# Nanobody swaps against cell division protein SepF

The target is cell division protein SepF from Intestinibaculum porci.

Target sequence: MRNTLSILLVRAENTDVRVDIVSSLLAGQTIIVNYEDIAGADRKSIEDFISGAVFASDLHETQISDDIIIYGADVEGYTYADENEDYE

Starting nanobody, numbered sequentially: QVQLVETGGGLVQAGGSLRLSCAASGNTSSINAMGWFRQAPGKQRELVAAIIGEDFYKYADSVKGRFTISRDNTKGSVYLQMNSLKPEDTAVYYCAALARLGSGVYKTYWGRGTQVTVSS

Modelled complex:
Amino acid sequence: MRNTLSILLVRAENTDVRVDIVSSLLAGQTIIVNYEDIAGADRKSIEDFISGAVFASDLHETQISDDIIIYGADVEGYTYADENEDYE
Amino acid sequence: QVQLVETGGGLVQAGGSLRLSCAASGNTSSINAMGWFRQAPGKQRELVAAIIGEDFYKYADSVKGRFTISRDNTKGSVYLQMNSLKPEDTAVYYCAALARLGSGVYKTYWGRGTQVTVSS
């Protein structure tokens, strides 16, 4: 069968997930984090921690929308197109 | 704005030790990660060691067991203790800090670097 990109989707509900997310990133997974259910200091704590891991690694992050960020090695070119409609 | 100043580089014989220091100034409350990177001539810059948040540490495989990153929270300084140095460790060592500038907005600040030369 074909190669399949392994992507982990995480809905962040509290700060407890941040270590698991970073561990998965460091193991080579692409992670999409949806922050819609977390805000304020807890969201900041998770965002800061993951961005620190990106800083310490040859990884990238791309903000897809206000609440959705994708992290991984080859994520620089992603665009969330189903709501953008036209690029005129 | 964050400024980083490295000290402690120099020439040392193989098997020796050096301790690098990095002093941060400016808006240091915005820093959420700090680390050391190095670049040898003709090679890409690579991570040596980093502290993320308060207690998450990452080391390059090539330096594990020999190098130790640490932080003095009272001085806002980050250190790299380098033991059992090898000629392959010869490089310019850069301090770097990741600062949060706003929601979802981060910037890495770099020091000017300090030369470490390990002679055989």

All structures and binding outcomes here are predictions from modeled complexes, not measurements.

## Gly35 to Phe and Ala50 to Val

Gly35 in the nanobody's CDR1 grazes target Phe55, and Ala50 in CDR2 grazes target Phe55 and Ala56. The calculation strongly disfavors this candidate and yields no reliable pose. Larger side chains may crowd the target helix, though either swap could be responsible.

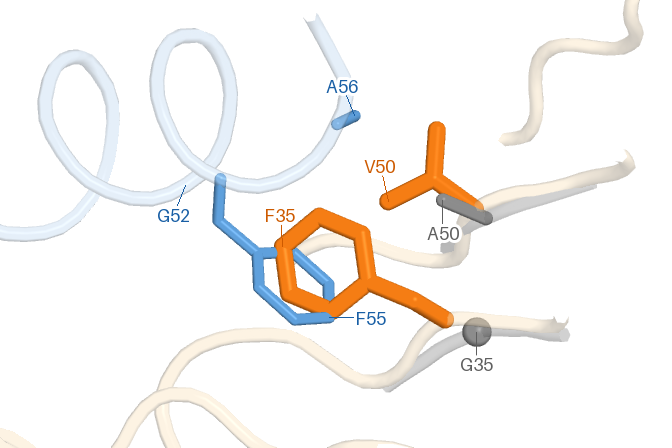
Gly35 to Phe and Ala50 to Val near target Gly52, Phe55 and Ala56, with old side chains gray, new ones orange and target residues blue. Here and below, any dashes link polar atoms that lie close in one sampled model; the description keeps to bonds found in a majority of the models.

## Thr108 to Val

Thr108 in CDR3 rests against target Phe55. The predicted effect is neutral, so the starting design stays. Valine keeps the contact, suggesting that the hydroxyl is dispensable, while binder Lys58 loses touch with target Ala56.

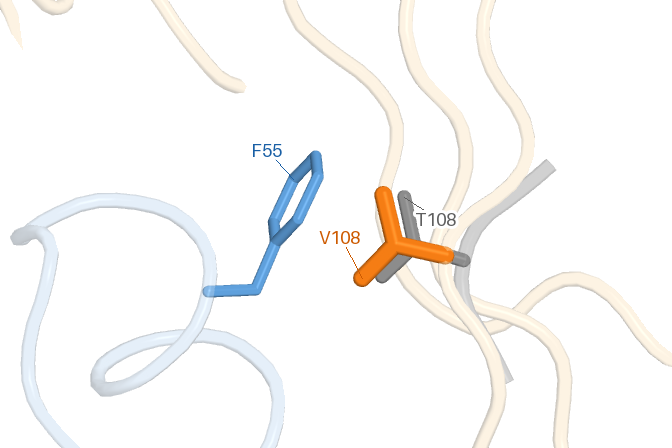
Thr108 to Val beside target Phe55.

## Leu98 to Trp

Leu98 in CDR3 lies against target Ser51 and Phe55. This candidate is predicted to bind far more weakly. No convincing complex forms, probably because tryptophan is too bulky for the space.

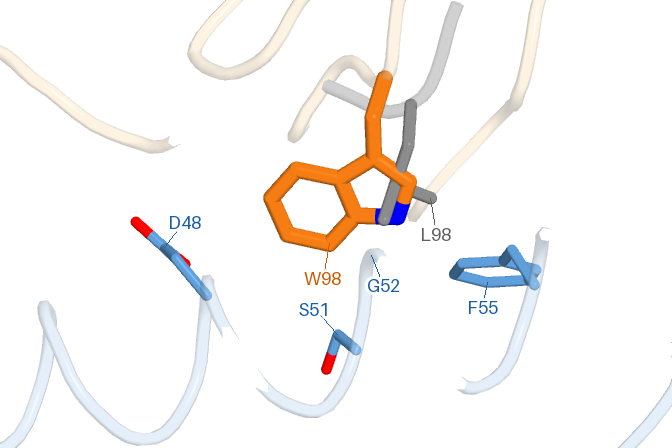
Leu98 to Trp with target Asp48, Ser51, Gly52 and Phe55.

## Ala50 to Gly and Gly104 to Asp

Binder Ala50 brushes target Phe55 and Ala56, while Gly104 in CDR3 brushes target Glu47 and Gln63. The pair underperforms in silico, leaving the pose uncertain. Aspartate may be repelled by Glu47, but the lost methyl at 50 could also matter.

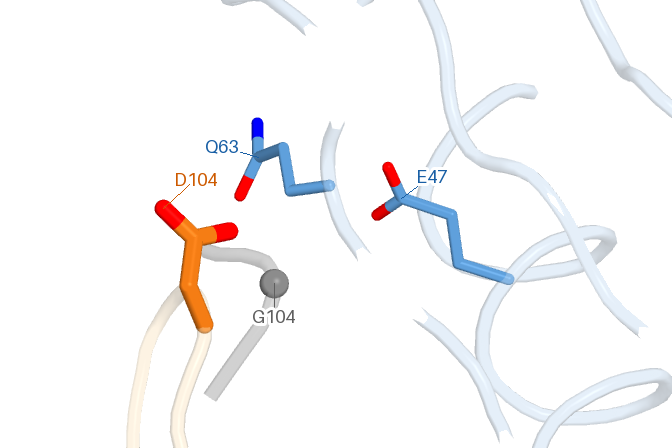
Gly104 to Asp near target Glu47 and Gln63.

## Arg100 to Phe and Tyr106 to His

In CDR3, Arg100 forms salt bridges with target Glu47 and Asp48 and lies against the like-charged target Lys44. Tyr106 hydrogen-bonds to the Glu47 backbone and to Asp48's backbone and side chain, and touches Asp48 and target Ser51. The result is a poorer predicted binder, without a dependable pose. Losing the salt bridges is a plausible cause, though neither swap is isolated.

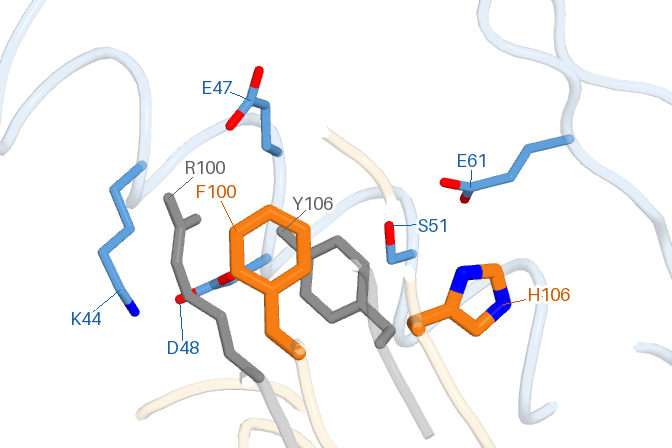
Arg100 to Phe and Tyr106 to His with target Lys44, Glu47, Asp48, Ser51 and Glu61.

## Tyr106 to Leu

This swap replaces only binder Tyr106, with its hydrogen bonds to target Glu47 and Asp48 and its Ser51 contact. Predicted binding is essentially unchanged, and the starting design remains the best design so far. Leucine touches only Ser51, and binder Arg100 loses target Lys44 and Glu47, so these interactions appear less important than they look.

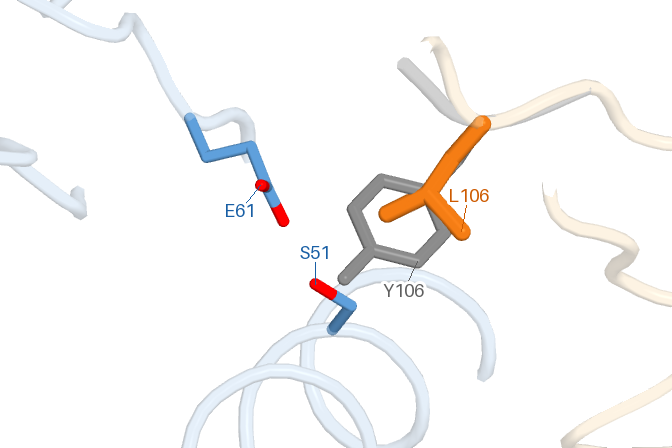
Tyr106 to Leu near target Ser51 and Glu61.

## Asn32 to Asp

Asn32 in CDR1 touches target Asp48 and hydrogen-bonds to its backbone. The predicted effect is strongly negative, and the model finds no trustworthy pose. The likely cause is repulsion between neighboring carboxylates.

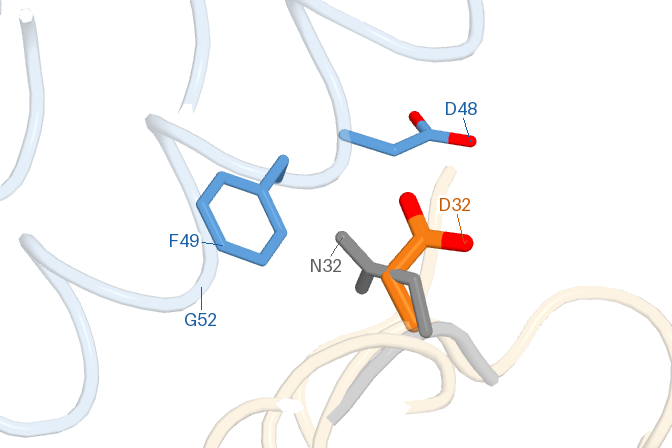
Asn32 to Asp near target Asp48, Phe49 and Gly52.

## Thr28 to Ile and Tyr57 to Pro

Neither Thr28 in CDR1 nor Tyr57 in CDR2 makes consistent contact with the target. The candidate outperforms in silico and becomes the best design so far. The new residues also lack steady contacts, but binder Ile52 gains target Ala56 and binder Phe56 gains target Val19. Proline may stiffen CDR2 in a useful shape, although the credit cannot be divided between the swaps.

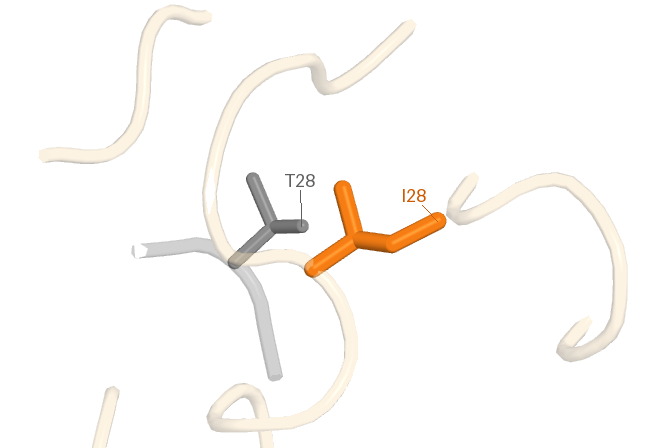
Thr28 to Ile, with no target residue close enough to draw.

## Gly35 to Ile and Lys58 to Glu

Binder Gly35 just reaches target Phe55, and Lys58 in CDR2 lies against target Leu26 and Ala56. Together the swaps give a much poorer predicted binder with no settled pose. Crowding at 35 could again be responsible, as could putting a shorter, negative side chain against an acidic target.

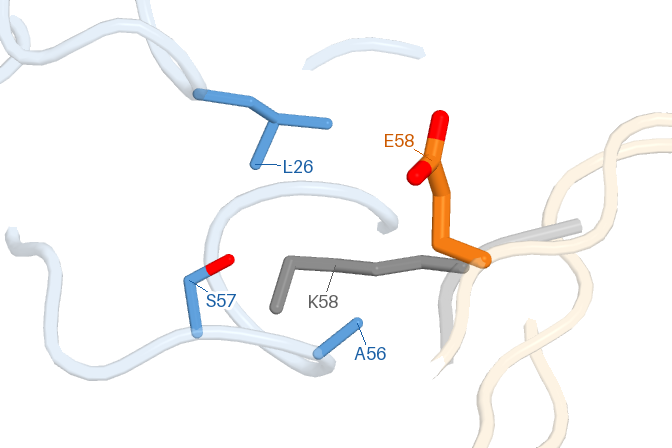
Lys58 to Glu near target Leu26, Ala56 and Ser57.

## Gly53 to Asp

Gly53 in CDR2 makes glancing contact with target Phe49. The swap is disfavored by the calculation. Aspartate finds no steady partner, while binder Ile52 loses target Ala56 and binder Phe56 loses target Val22. The loop may need glycine to seat these neighbors.

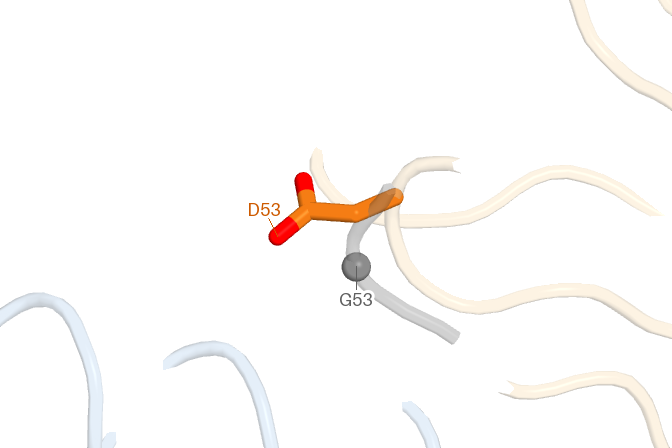
Gly53 to Asp, with no target residue within drawing range.

## Gly53 to Glu

The same binder glycine, at the edge of target Phe49, takes a longer acid. Binding is predicted to be weaker. Glutamate sits near the like-charged target Asp48, Ile52 again loses Ala56, and binder Phe56 loses target Val19 and Val22. Binder Ala50 gains target Phe55 and Ala56, and binder Ser103 hydrogen-bonds to target Arg43, apparently without compensating. Both acids seem to disturb CDR2 packing.

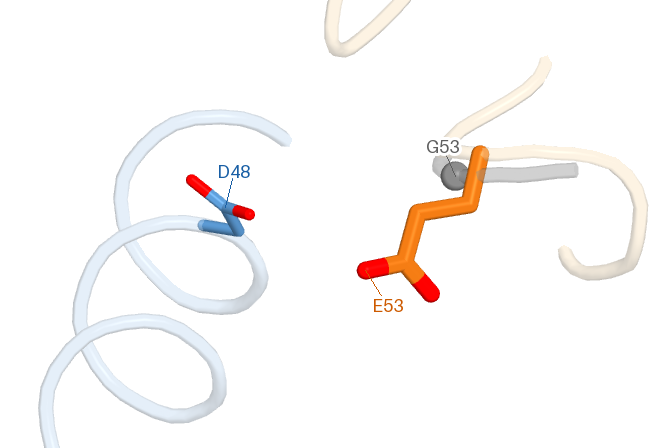
Gly53 to Glu beside target Asp48.

## Leu98 to Trp with Ile28 and Pro57

Binder Leu98, still against target Ser51 and Phe55, is swapped in the updated background. The candidate underperforms badly in silico and again lacks a credible pose, reinforcing the inference that space here is limited.

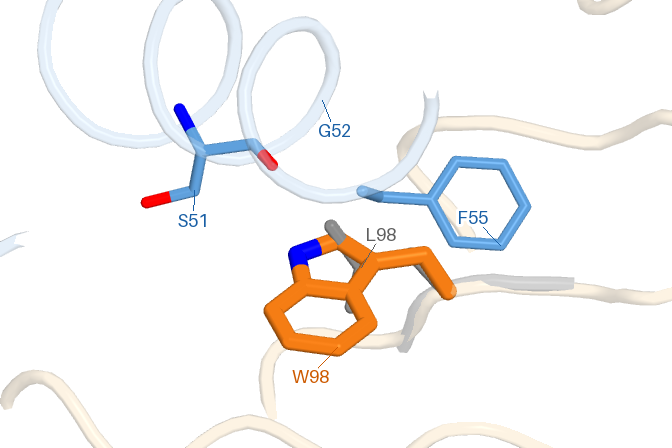
Leu98 to Trp near target Ser51, Gly52 and Phe55.

## Gly104 to Arg

In the best design so far, binder Gly104 has no lasting target contact. This candidate is predicted to bind more tightly and is carried forward. Arginine forms a salt bridge with Glu61 on a target strand and lies against target Glu47 and Ile69. Its length and positive charge probably extend the interface into this acidic patch.

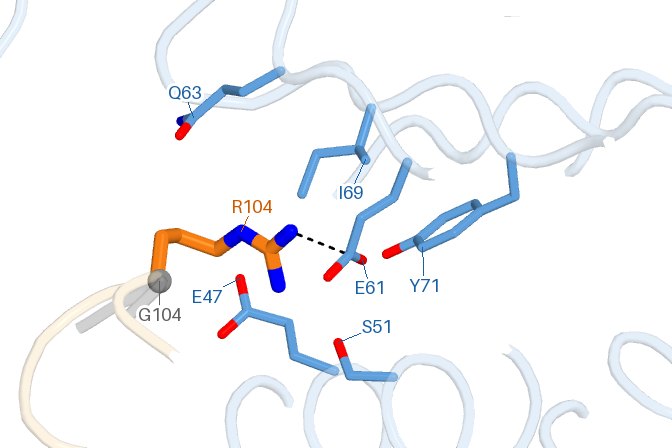
Gly104 to Arg with target Glu47, Ser51, Glu61, Gln63, Ile69 and Tyr71.

## Phe56 to Leu and Arg104 to Gln

Binder Phe56 covers target Val19, Val22 and Phe49, while Arg104 pairs with target Glu61 and touches Glu47 and Ile69. The predicted effect is large and negative. Leucine keeps only Phe49. Glutamine retains Ile69 and hydrogen-bonds to target Glu47, Gln63 and the Asp66 backbone, but loses the salt bridge. These bonds and further gains by binder Asn32, Ala50 and Tyr106 apparently cannot replace the lost ring, charge or both.

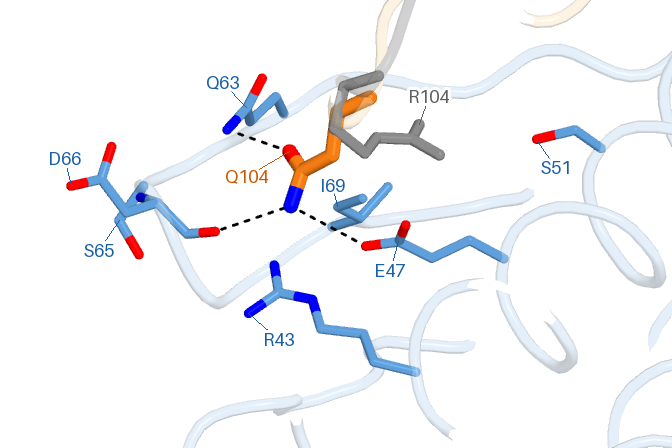
Arg104 to Gln among target Arg43, Glu47, Ser51, Gln63, Ser65, Asp66 and Ile69.

## Gly35 to Pro and Phe56 to Leu

Binder Gly35 skims target Phe55, and Phe56 rests on target Val19, Val22 and Phe49. This pair is heavily disfavored by the calculation, which cannot place the nanobody reliably. Proline may distort the backbone, and leucine may again underfill the hydrophobic patch.

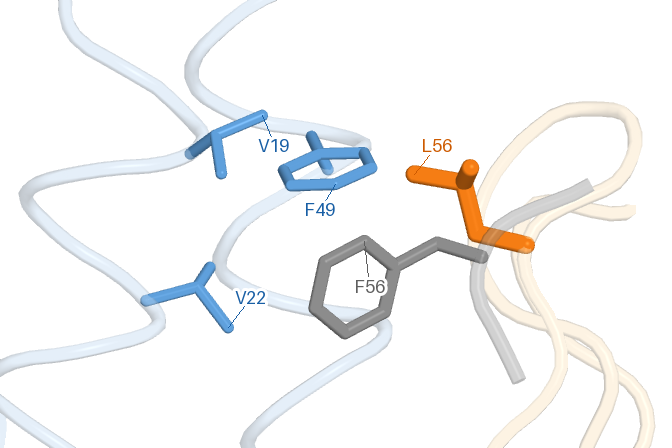
Phe56 to Leu near target Val19, Val22 and Phe49.

## Ala96 to Tyr

Ala96 in CDR3 sits against target Phe55. Much weaker binding is predicted. Tyrosine still touches Phe55, binder Ile52 loses target Ala56, and binder Asn32 gains a hydrogen bond to the target Asp48 backbone. These modest changes do not explain so large a drop, though crowding is possible.

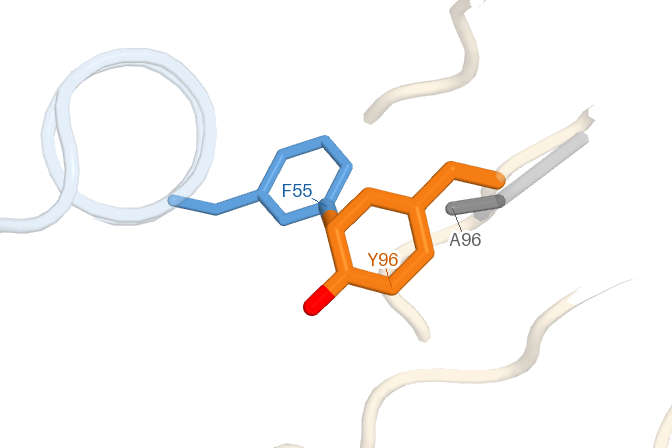
Ala96 to Tyr beside target Phe55.

## Asn32 to Val and Phe56 to Tyr

Binder Asn32 touches target Asp48, and Phe56 contacts target Val19, Val22 and Phe49. The calculation favors this candidate, making it the best design so far. Valine keeps the Asp48 contact, while tyrosine preserves the ring's packing and adds a hydrogen bond to target Ser23. That bond may explain the gain, but valine could contribute too.

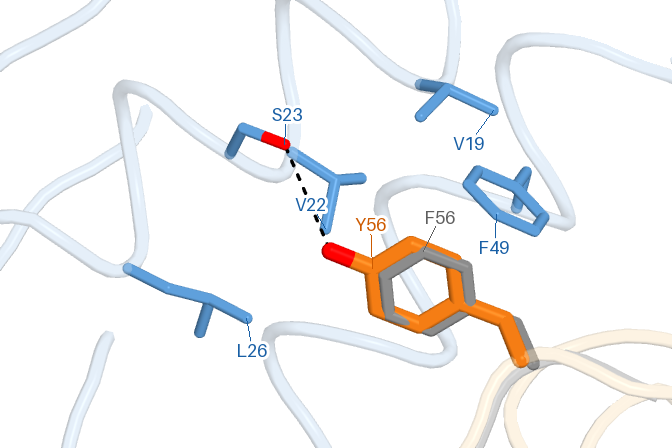
Phe56 to Tyr with target Val19, Val22, Ser23, Leu26 and Phe49.

## The resulting design

The best design overall carries Ile28, Val32, Tyr56, Pro57 and Arg104. It is a far better predicted binder than the starting nanobody, with a confidently modeled interface.

Final sequence: QVQLVETGGGLVQAGGSLRLSCAASGNISSIVAMGWFRQAPGKQRELVAAIIGEDYPKYADSVKGRFTISRDNTKGSVYLQMNSLKPEDTAVYYCAALARLGSRVYKTYWGRGTQVTVSS

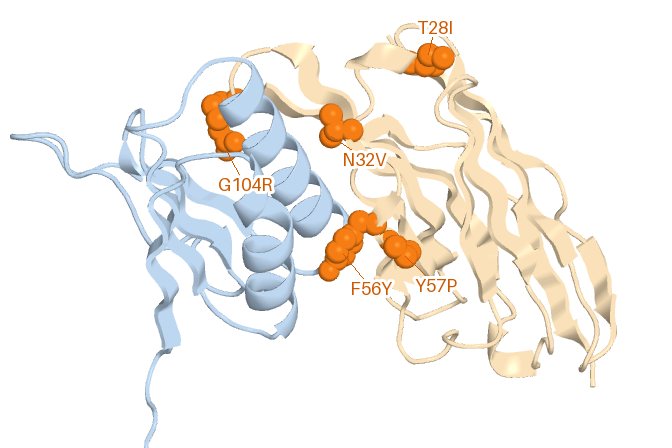
The final complex, with the target pale blue, the binder pale orange and side chains that differ from the start as orange spheres.

## What SepF wants from a binder

The predictions favor a close, mostly nonpolar fit around target Phe55, supplied by binder Ala33, Phe37, Ala96, Leu98 and Thr108. They disfavor large aromatics at 96 and 98. Keeping Gly35 and Ala50 looks prudent, although both are only ever changed alongside another residue.

On the neighboring hydrophobic surface, the favored designs place binder Ile52 against target Phe49, Gly52, Ala53 and Ala56, with binder Leu47 and Lys58 also meeting Ala56. An aromatic at 56 covers target Val19, Val22 and Phe49, and tyrosine also reaches Ser23. Gly53 and perhaps Pro57 appear to support this arrangement.

Toward the acidic patch, the predictions favor arginine at 104 for target Glu61, and support keeping Arg100 near target Glu47 and Asp48. Binder position 32 accommodates neutral asparagine or valine, while 106 tolerates leucine and 108 valine. Acids are best avoided at 32 and 53, and probably at 58 and 104.